# Side-chain changes in a minibinder against Aln2

The target was Aln2 from Streptomyces.

Target sequence: MTTDETTTTDATTITDATTIADATTRNAPKLPSPELYVEVTQFYARQMHRMDGDDFGGFAATFVAGAEFRLAGGTVLTGPEAIEAGARAAAGRFDGAQPRHWFDMMTVEEADDGTVSTSYYATVTVTSAQGAVLVEPTCFVRDTLVRVSGVLRSRSRVIERDDLVVRARTQG

Starting binder sequence: GIKSTELVDAFLKLLKKNMPGESDEDFVEDIFALFIQALEEIKGEDFDDSKFIKVTDKELEKAFKKAAKRFKELEKKQ

Here is the predicted structure of the unmutated complex.
Amino acid sequence: MTTDETTTTDATTITDATTIADATTRNAPKLPSPELYVEVTQFYARQMHRMDGDDFGGFAATFVAGAEFRLAGGTVLTGPEAIEAGARAAAGRFDGAQPRHWFDMMTVEEADDGTVSTSYYATVTVTSAQGAVLVEPTCFVRDTLVRVSGVLRSRSRVIERDDLVVRARTQG
Amino acid sequence: GIKSTELVDAFLKLLKKNMPGESDEDFVEDIFALFIQALEEIKGEDFDDSKFIKVTDKELEKAFKKAAKRFKELEKKQ
């Protein structure tokens, strides 16, 4: 049956190609749109420029009401006013030196409800008046972002300090 | 805000006085988070700059002692 053999051959070829495509698609990471990725990176750049420039109020205003900021020690600051005060308290350690927060290796995923989940490496450099540059303990950070009137805002941040994770592995 | 600045200054003085090793930035923000929580418990209200305008030195010291104790408990778990 010429039709059956042609159909079978075509079906087999289509099945093989479909199977390869399905496996590739199912195993591939879900990519954000380029526009979302740029928007998220611009959001973090502006947020952390505020922090590094001692605009703690402007930094905290990028968080929604009731936002949860979970710190490396396992504690939580809730809401923009507490987050602002915490950022100001933490910045006391710089004593006139210039901090810079570097967020890199970022993943961005958008849920069906529009919530954006990010994870990234966070590095803080601190530059003194004498020019020495120190690197603080590095962090792995997970955030959620939401839109308020179309503008991204932080809803949660969970900080994990790498030195504490390593210590826990080796000590216990 | 300006109230946030005064509260932070008070906290940092208590930290330096009572936990001088911790003033070196390792867990300052964690201890601060516990300090805010303790103040909320003492005042019976959620943190708000306007609600914390009239915090006494005694309340600040009590909140700090609670935060320091709780921080040490968390440290042992980690």

All structures and effects on binding described here were computed, and none has been tested experimentally.

## Target R161, A89 and the G73 turn

Round 1 made F27E in binder helix 2, where the phenylalanine had rested against target G73 and L164. The change was predicted to strengthen binding greatly, and the variant became the incumbent. E27 formed a salt bridge with target R161, suggesting that a polar side chain suited this charged neighborhood better than an aromatic ring.

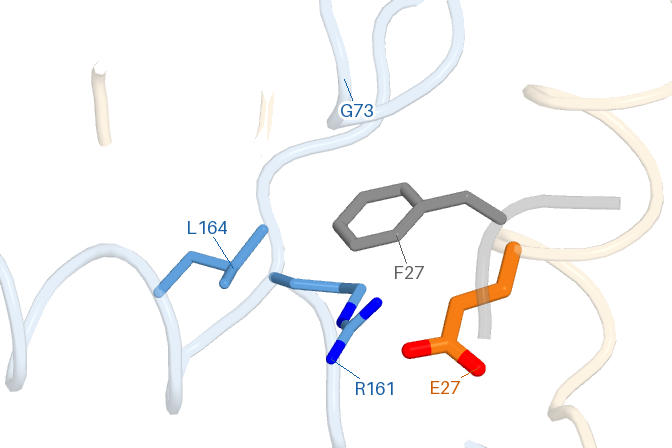
F27E beside target G73, R161 and L164, with the old side chain gray, the new one orange and target residues blue. Each close-up shows one of several predicted models, with close polar atoms joined by dashes; the text goes by what most predictions agree on, which may be fewer bonds.

Round 2 tried V28L/D49R. Binder V28 had touched target A89, A90 and R93, while loop residue D49 lay near the like-charged target E81. The pair greatly weakened the predicted interaction and was dropped. No reliable bound arrangement emerged, so contacts could not explain the loss or assign it to either change.

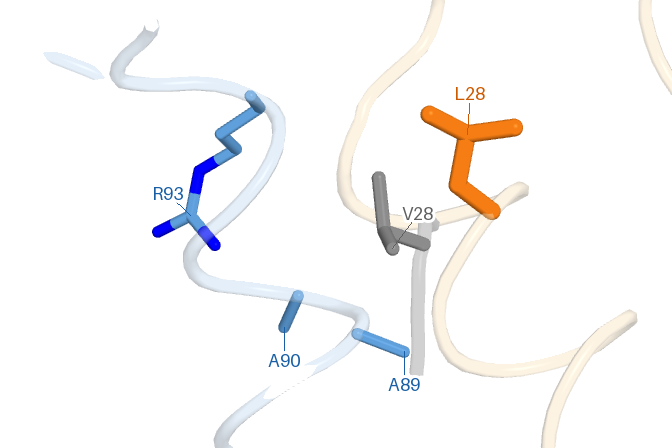
V28L with target A89, A90 and R93.

Round 3 introduced F11L in helix 1, where the ring had met target A89. The binder was now expected to bind far less readily, and F11 stayed. The variant could not be placed with confidence; the ring may have supported the binder's own fold as well as the interface.

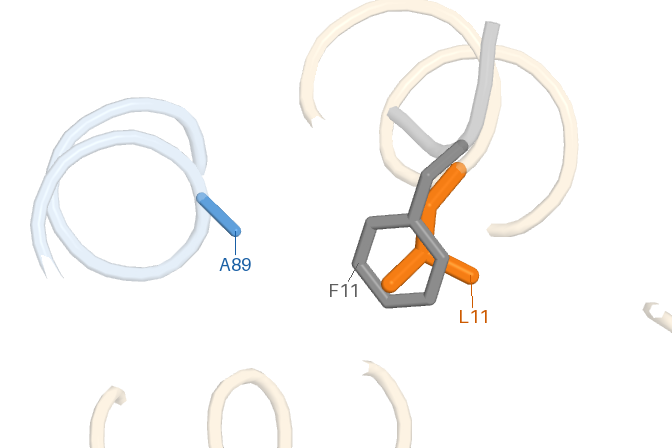
F11L near target A89, with the variant laid onto the earlier design's pose.

Round 4 made D30E in helix 2. The aspartate had touched target L71 and hydrogen-bonded to T75 and the G73 backbone. Tighter binding was computed, and the change was kept. E30 added packing against target T75 and hydrogen bonds to the G74 and T75 backbone, while binder D26 gained a salt bridge with target R161. The extra methylene probably let the carboxylate reach the turn more comfortably.

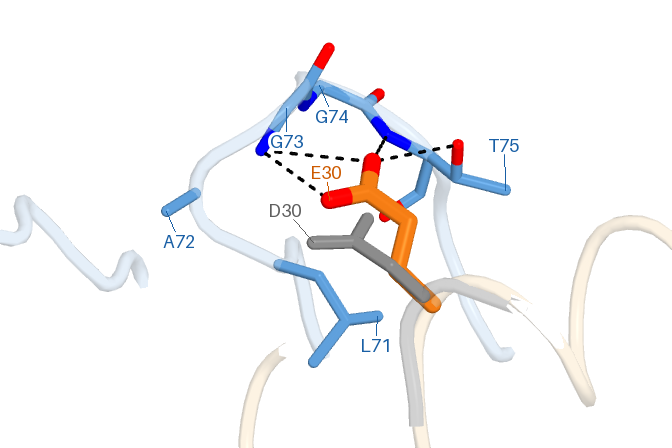
D30E with target L71, A72, G73, G74 and T75.

## Helix 2 and the target H101 pocket

Round 5 combined D26Y/F32T. Binder D26 had engaged target R161 and the A72 backbone, and F32 had covered target A85, G86 and A89. Predicted binding fell sharply, and the incumbent stood. Y26 lay against target R93, E136 and P137 instead, and T32 reached only A89. Either the lost polar anchor or the reduced hydrophobic cover could have been responsible.

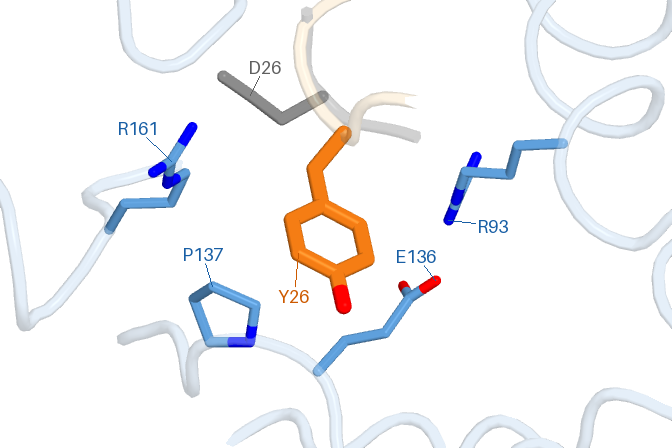
D26Y with target R93, E136, P137 and R161, the old binder laid onto the new pose.

Round 6 tested E25Y/E30T. Binder E25 had touched target R93 and hydrogen-bonded to H101, while E30 held the target's G73 turn. The pair was predicted to weaken binding and was discarded. Y25 entered a largely hydrophobic pocket including target M51, F94 and P99 but lost the H101 hydrogen bond, and T30 only grazed the turn. The added packing apparently did not repay the lost hydrogen bonds.

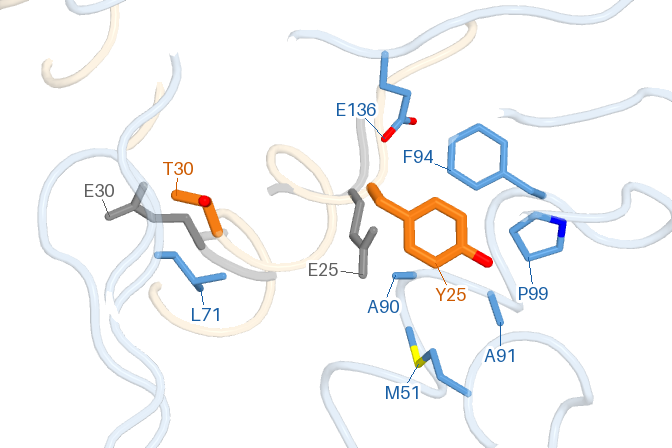
E25Y/E30T with target M51, L71, A90, A91, F94, P99 and E136.

## The target T75 strand and the binder's C-terminus

Round 7 paired A33I/Q78I. Binder A33 had sat against target T75 and L77, and the terminal Q78 against target L164. The modelled interaction weakened, so neither change was retained. I33 kept only the L77 contact, while I78 still met L164. A branched residue may have crowded position 33, although that change was not tested alone.

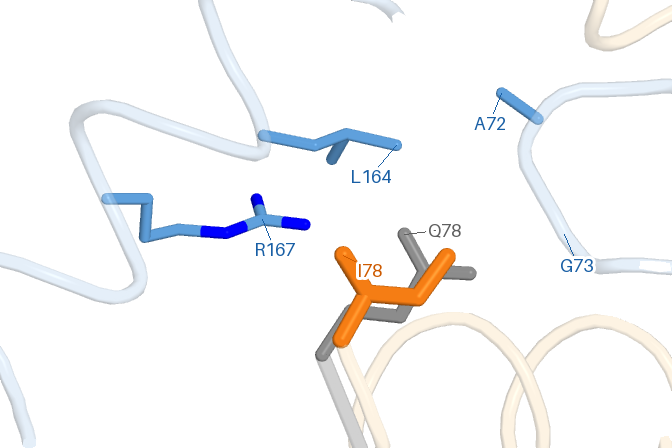
Q78I with target A72, G73, L164 and R167.

Round 8 made E75D in binder helix 3, where the glutamate had scarcely reached target R167. The variant was expected to bind much as before and was not adopted. D75 formed a salt bridge and a backbone hydrogen bond with R167, perhaps too exposed to solvent to contribute much.

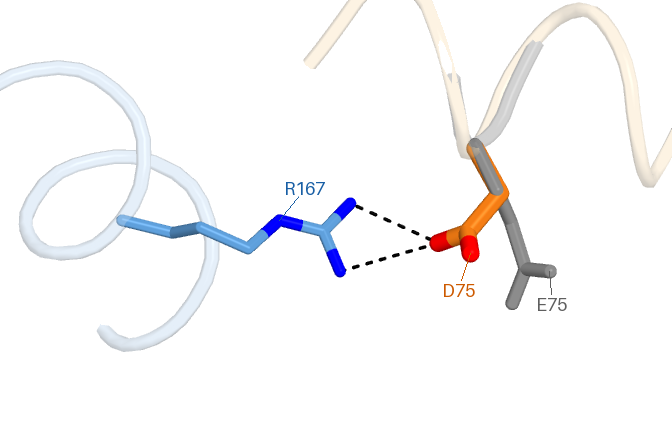
E75D with target R167.

Round 9 tried L34F at a helix 2 position that had leaned on target T75. Computed binding was essentially unaltered, and L34 remained. The ring only brushed T75, and binder E30 lost its packing there and its hydrogen bond to target G74, suggesting that those particular contacts were dispensable.

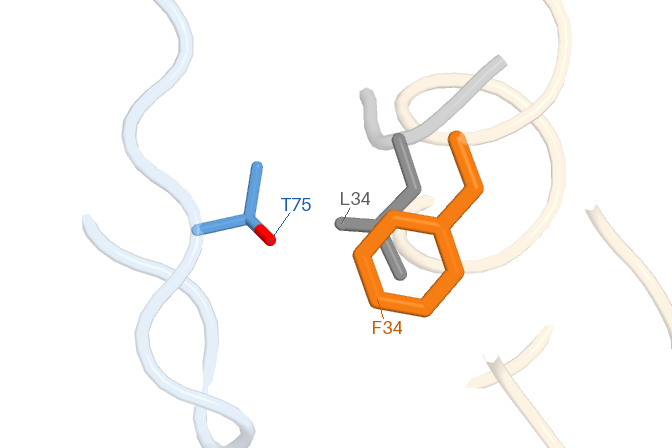
L34F with target T75.

Round 10 introduced E30Y, replacing the carboxylate that had bonded to target G73, G74 and T75. Predicted binding dropped steeply, and the incumbent was unchanged. Y30 still touched G73 and T75 but made none of those hydrogen bonds, and binder D26 lost its hold on target A72. The turn seemed to need a compact hydrogen-bond acceptor, which a bulky phenol could not imitate.

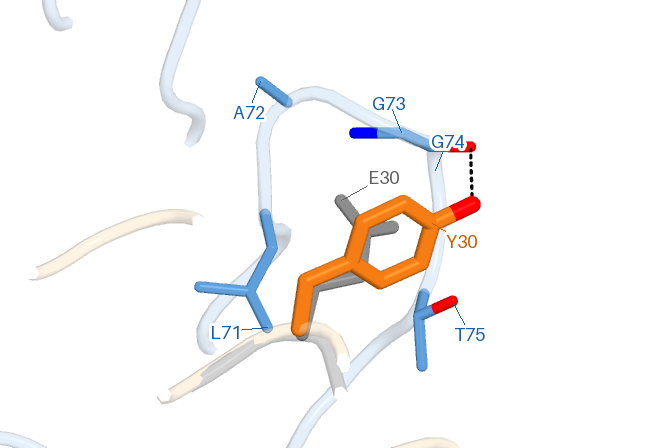
E30Y with target L71, A72, G73, G74 and T75.

## Target M51, L71 and L164

Round 11 made E25F alone, removing the binder carboxylate that had hydrogen-bonded to target H101. The change was predicted to weaken binding and was set aside. F25 nestled among target M51, A90, A91, F94, P99 and H101, but that hydrogen bond disappeared, as did the contacts of binder D26 with target A72. Filling the pocket with a ring apparently cost more in polar contacts than it returned.

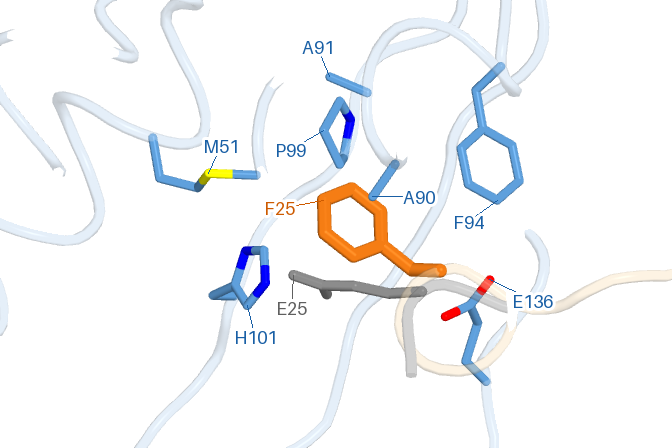
E25F with target M51, A90, A91, F94, P99, H101 and E136.

Round 12 tested Q78F at the binder's terminus, which had touched target L164. It left the modelled interaction about the same and was not carried forward. F78 also reached target A72 and G73, but packing from a presumably mobile chain end may have been worth little.

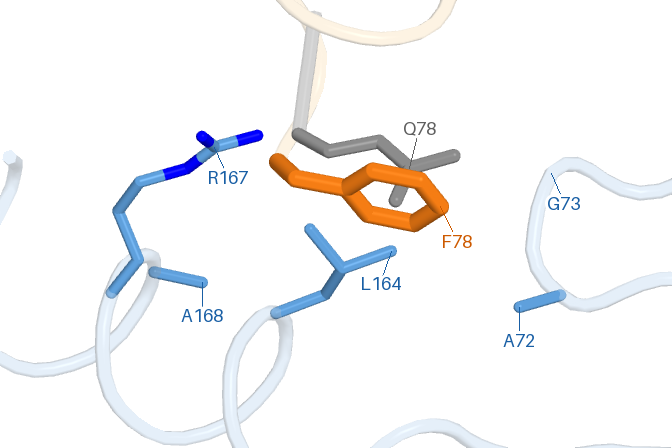
Q78F with target A72, G73, L164, R167 and A168.

Round 13 combined S23Y/E29M. Binder loop residue S23 had skimmed target R93 and E136, while E29 in helix 2 lay against target L71 and A90. The variant was expected to bind more readily and became the incumbent. Y23 remained peripheral, whereas M29 added contacts with target F69 and G86. Replacing a charge with a flexible hydrophobic chain plausibly suited this nonpolar patch, though the two changes were not separated.

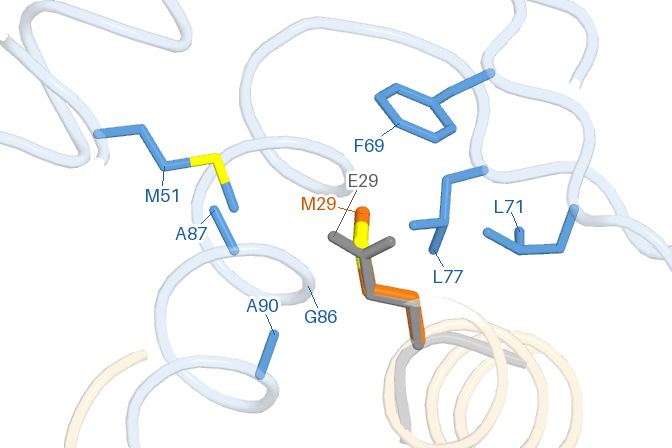
E29M with target M51, F69, L71, L77, G86, A87 and A90.

## Polar positions along helices 1 and 2

Round 14 made Q37E in helix 2, where the glutamine had lightly touched target T75 and V76. Binding was computed to be about the same, and Q37 stayed. E37 was equally marginal, which probably explained the indifference to charge.

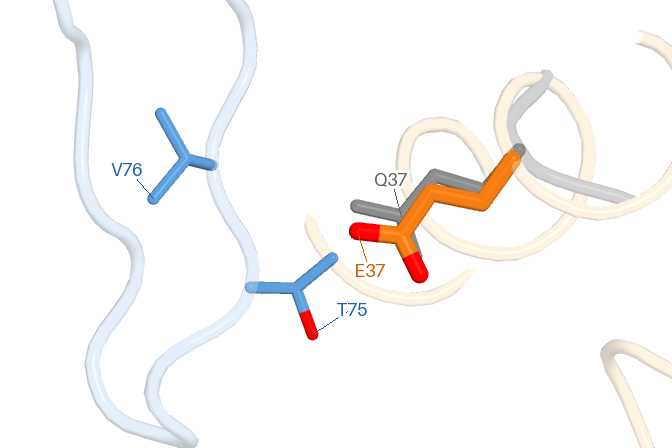
Q37E with target T75 and V76.

Round 15 tried T5K/E27Q. Binder T5 had met target R88, and E27 had formed a salt bridge with target R161. Predicted binding held steady, and the incumbent was retained. K5 still touched R88, while Q27 hardly reached R161. Unless K5 compensated, this suggested that the gain in round 1 owed more to removing phenylalanine than to the salt bridge.

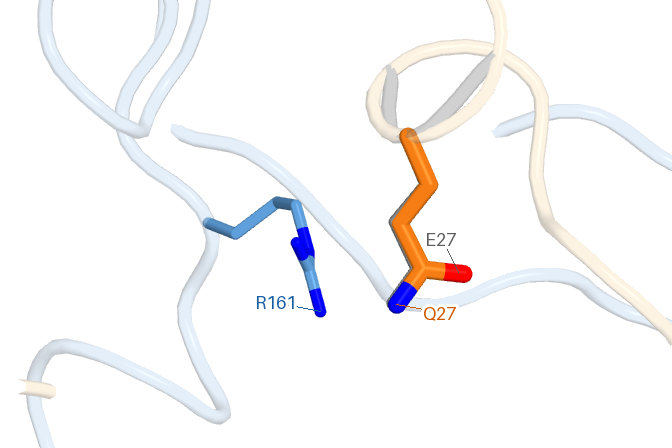
E27Q with target R161.

Round 16 tested E25L/E30K. Binder E25 had bonded to target R93 and H101, and E30 to the target's G73 turn. The pair was predicted to weaken binding severely and was rejected. L25 touched target A90 and F94 without those side-chain bonds, and K30 bonded to the target A72 backbone instead. Lysine's ammonium group cannot accept hydrogen bonds, and losing both acidic anchors was the likely cause.

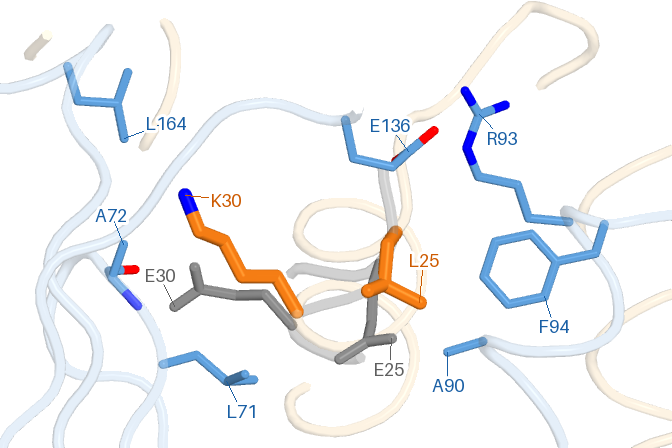
E25L/E30K with target L71, A72, A90, R93, F94, E136 and L164.

## The target helix from E81 to A90

Round 17 paired F32I/D49L. Binder F32 had covered target A85, G86 and A89, and D49 had lain against target E81. The pair strengthened the modelled interaction and was kept. I32 retained the A85 and A89 contacts, L49 met target E81 and A82, and binder L12, I36 and S50 gained contacts along the same target helix. Closer seating and removal of an acid beside E81 may both have helped.

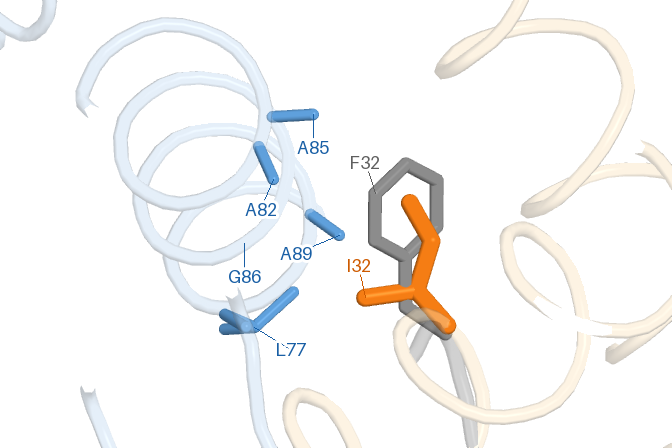
F32I with target L77, A82, A85, G86 and A89.

Round 18 made M29L/S50I. Binder M29 had touched target F69, L71, L77 and G86, and loop residue S50 had met target E81. The variant was expected to bind less readily, and the incumbent stood. L29 lost the L77 contact, while I50 remained against E81. Leucine may have fitted the patch less well than unbranched methionine, but S50I could also have contributed.

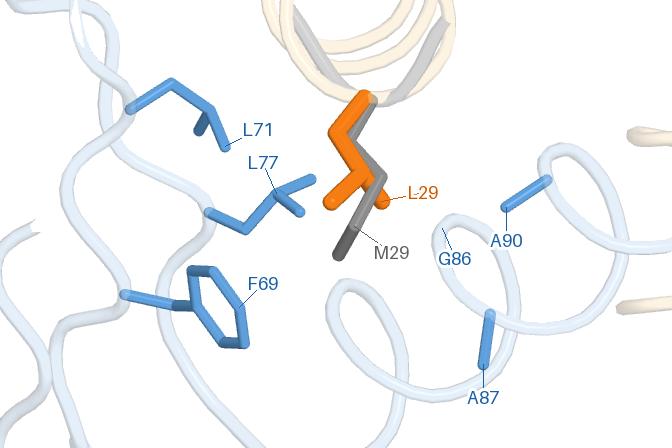
M29L with target F69, L71, L77, G86, A87 and A90.

## The whole interface

The best design came from round 17 and carried S23Y/F27E/E29M/D30E/F32I/D49L. It was predicted to bind far better than the starting binder, with a confidently modelled interface.

Final binder sequence: GIKSTELVDAFLKLLKKNMPGEYDEDEVMEIIALFIQALEEIKGEDFDLSKFIKVTDKELEKAFKKAAKRFKELEKKQ

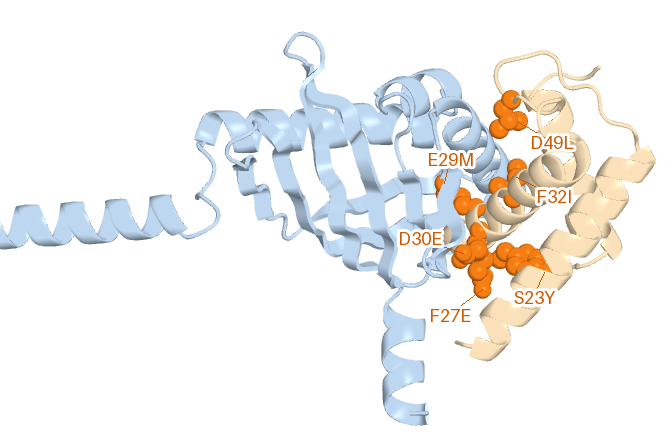
The final complex, with the target pale blue, the binder pale orange and side chains that differ from the start as orange spheres.

The predictions favored an interface carried by binder helix 2, with acidic anchors beside a hydrophobic face. They preferred glutamate at position 30 for the target G73–T75 turn and at 25 for target H101. Near target R161, they favored a polar residue at binder position 27 and, less certainly, aspartate at 26. On the evidence of paired changes, they favored methionine at 29 against target F69, L71 and L77, isoleucine at 32 and leucine at 49 along the alanine-rich target helix, and small side chains at 28 and 33. In helix 1, phenylalanine was strongly preferred to leucine at position 11.

The clearest things to avoid were aromatic rings at binder positions 25, 27 and 30, even where they added packing. Extra contacts at peripheral binder positions 75 and 78 brought no predicted benefit.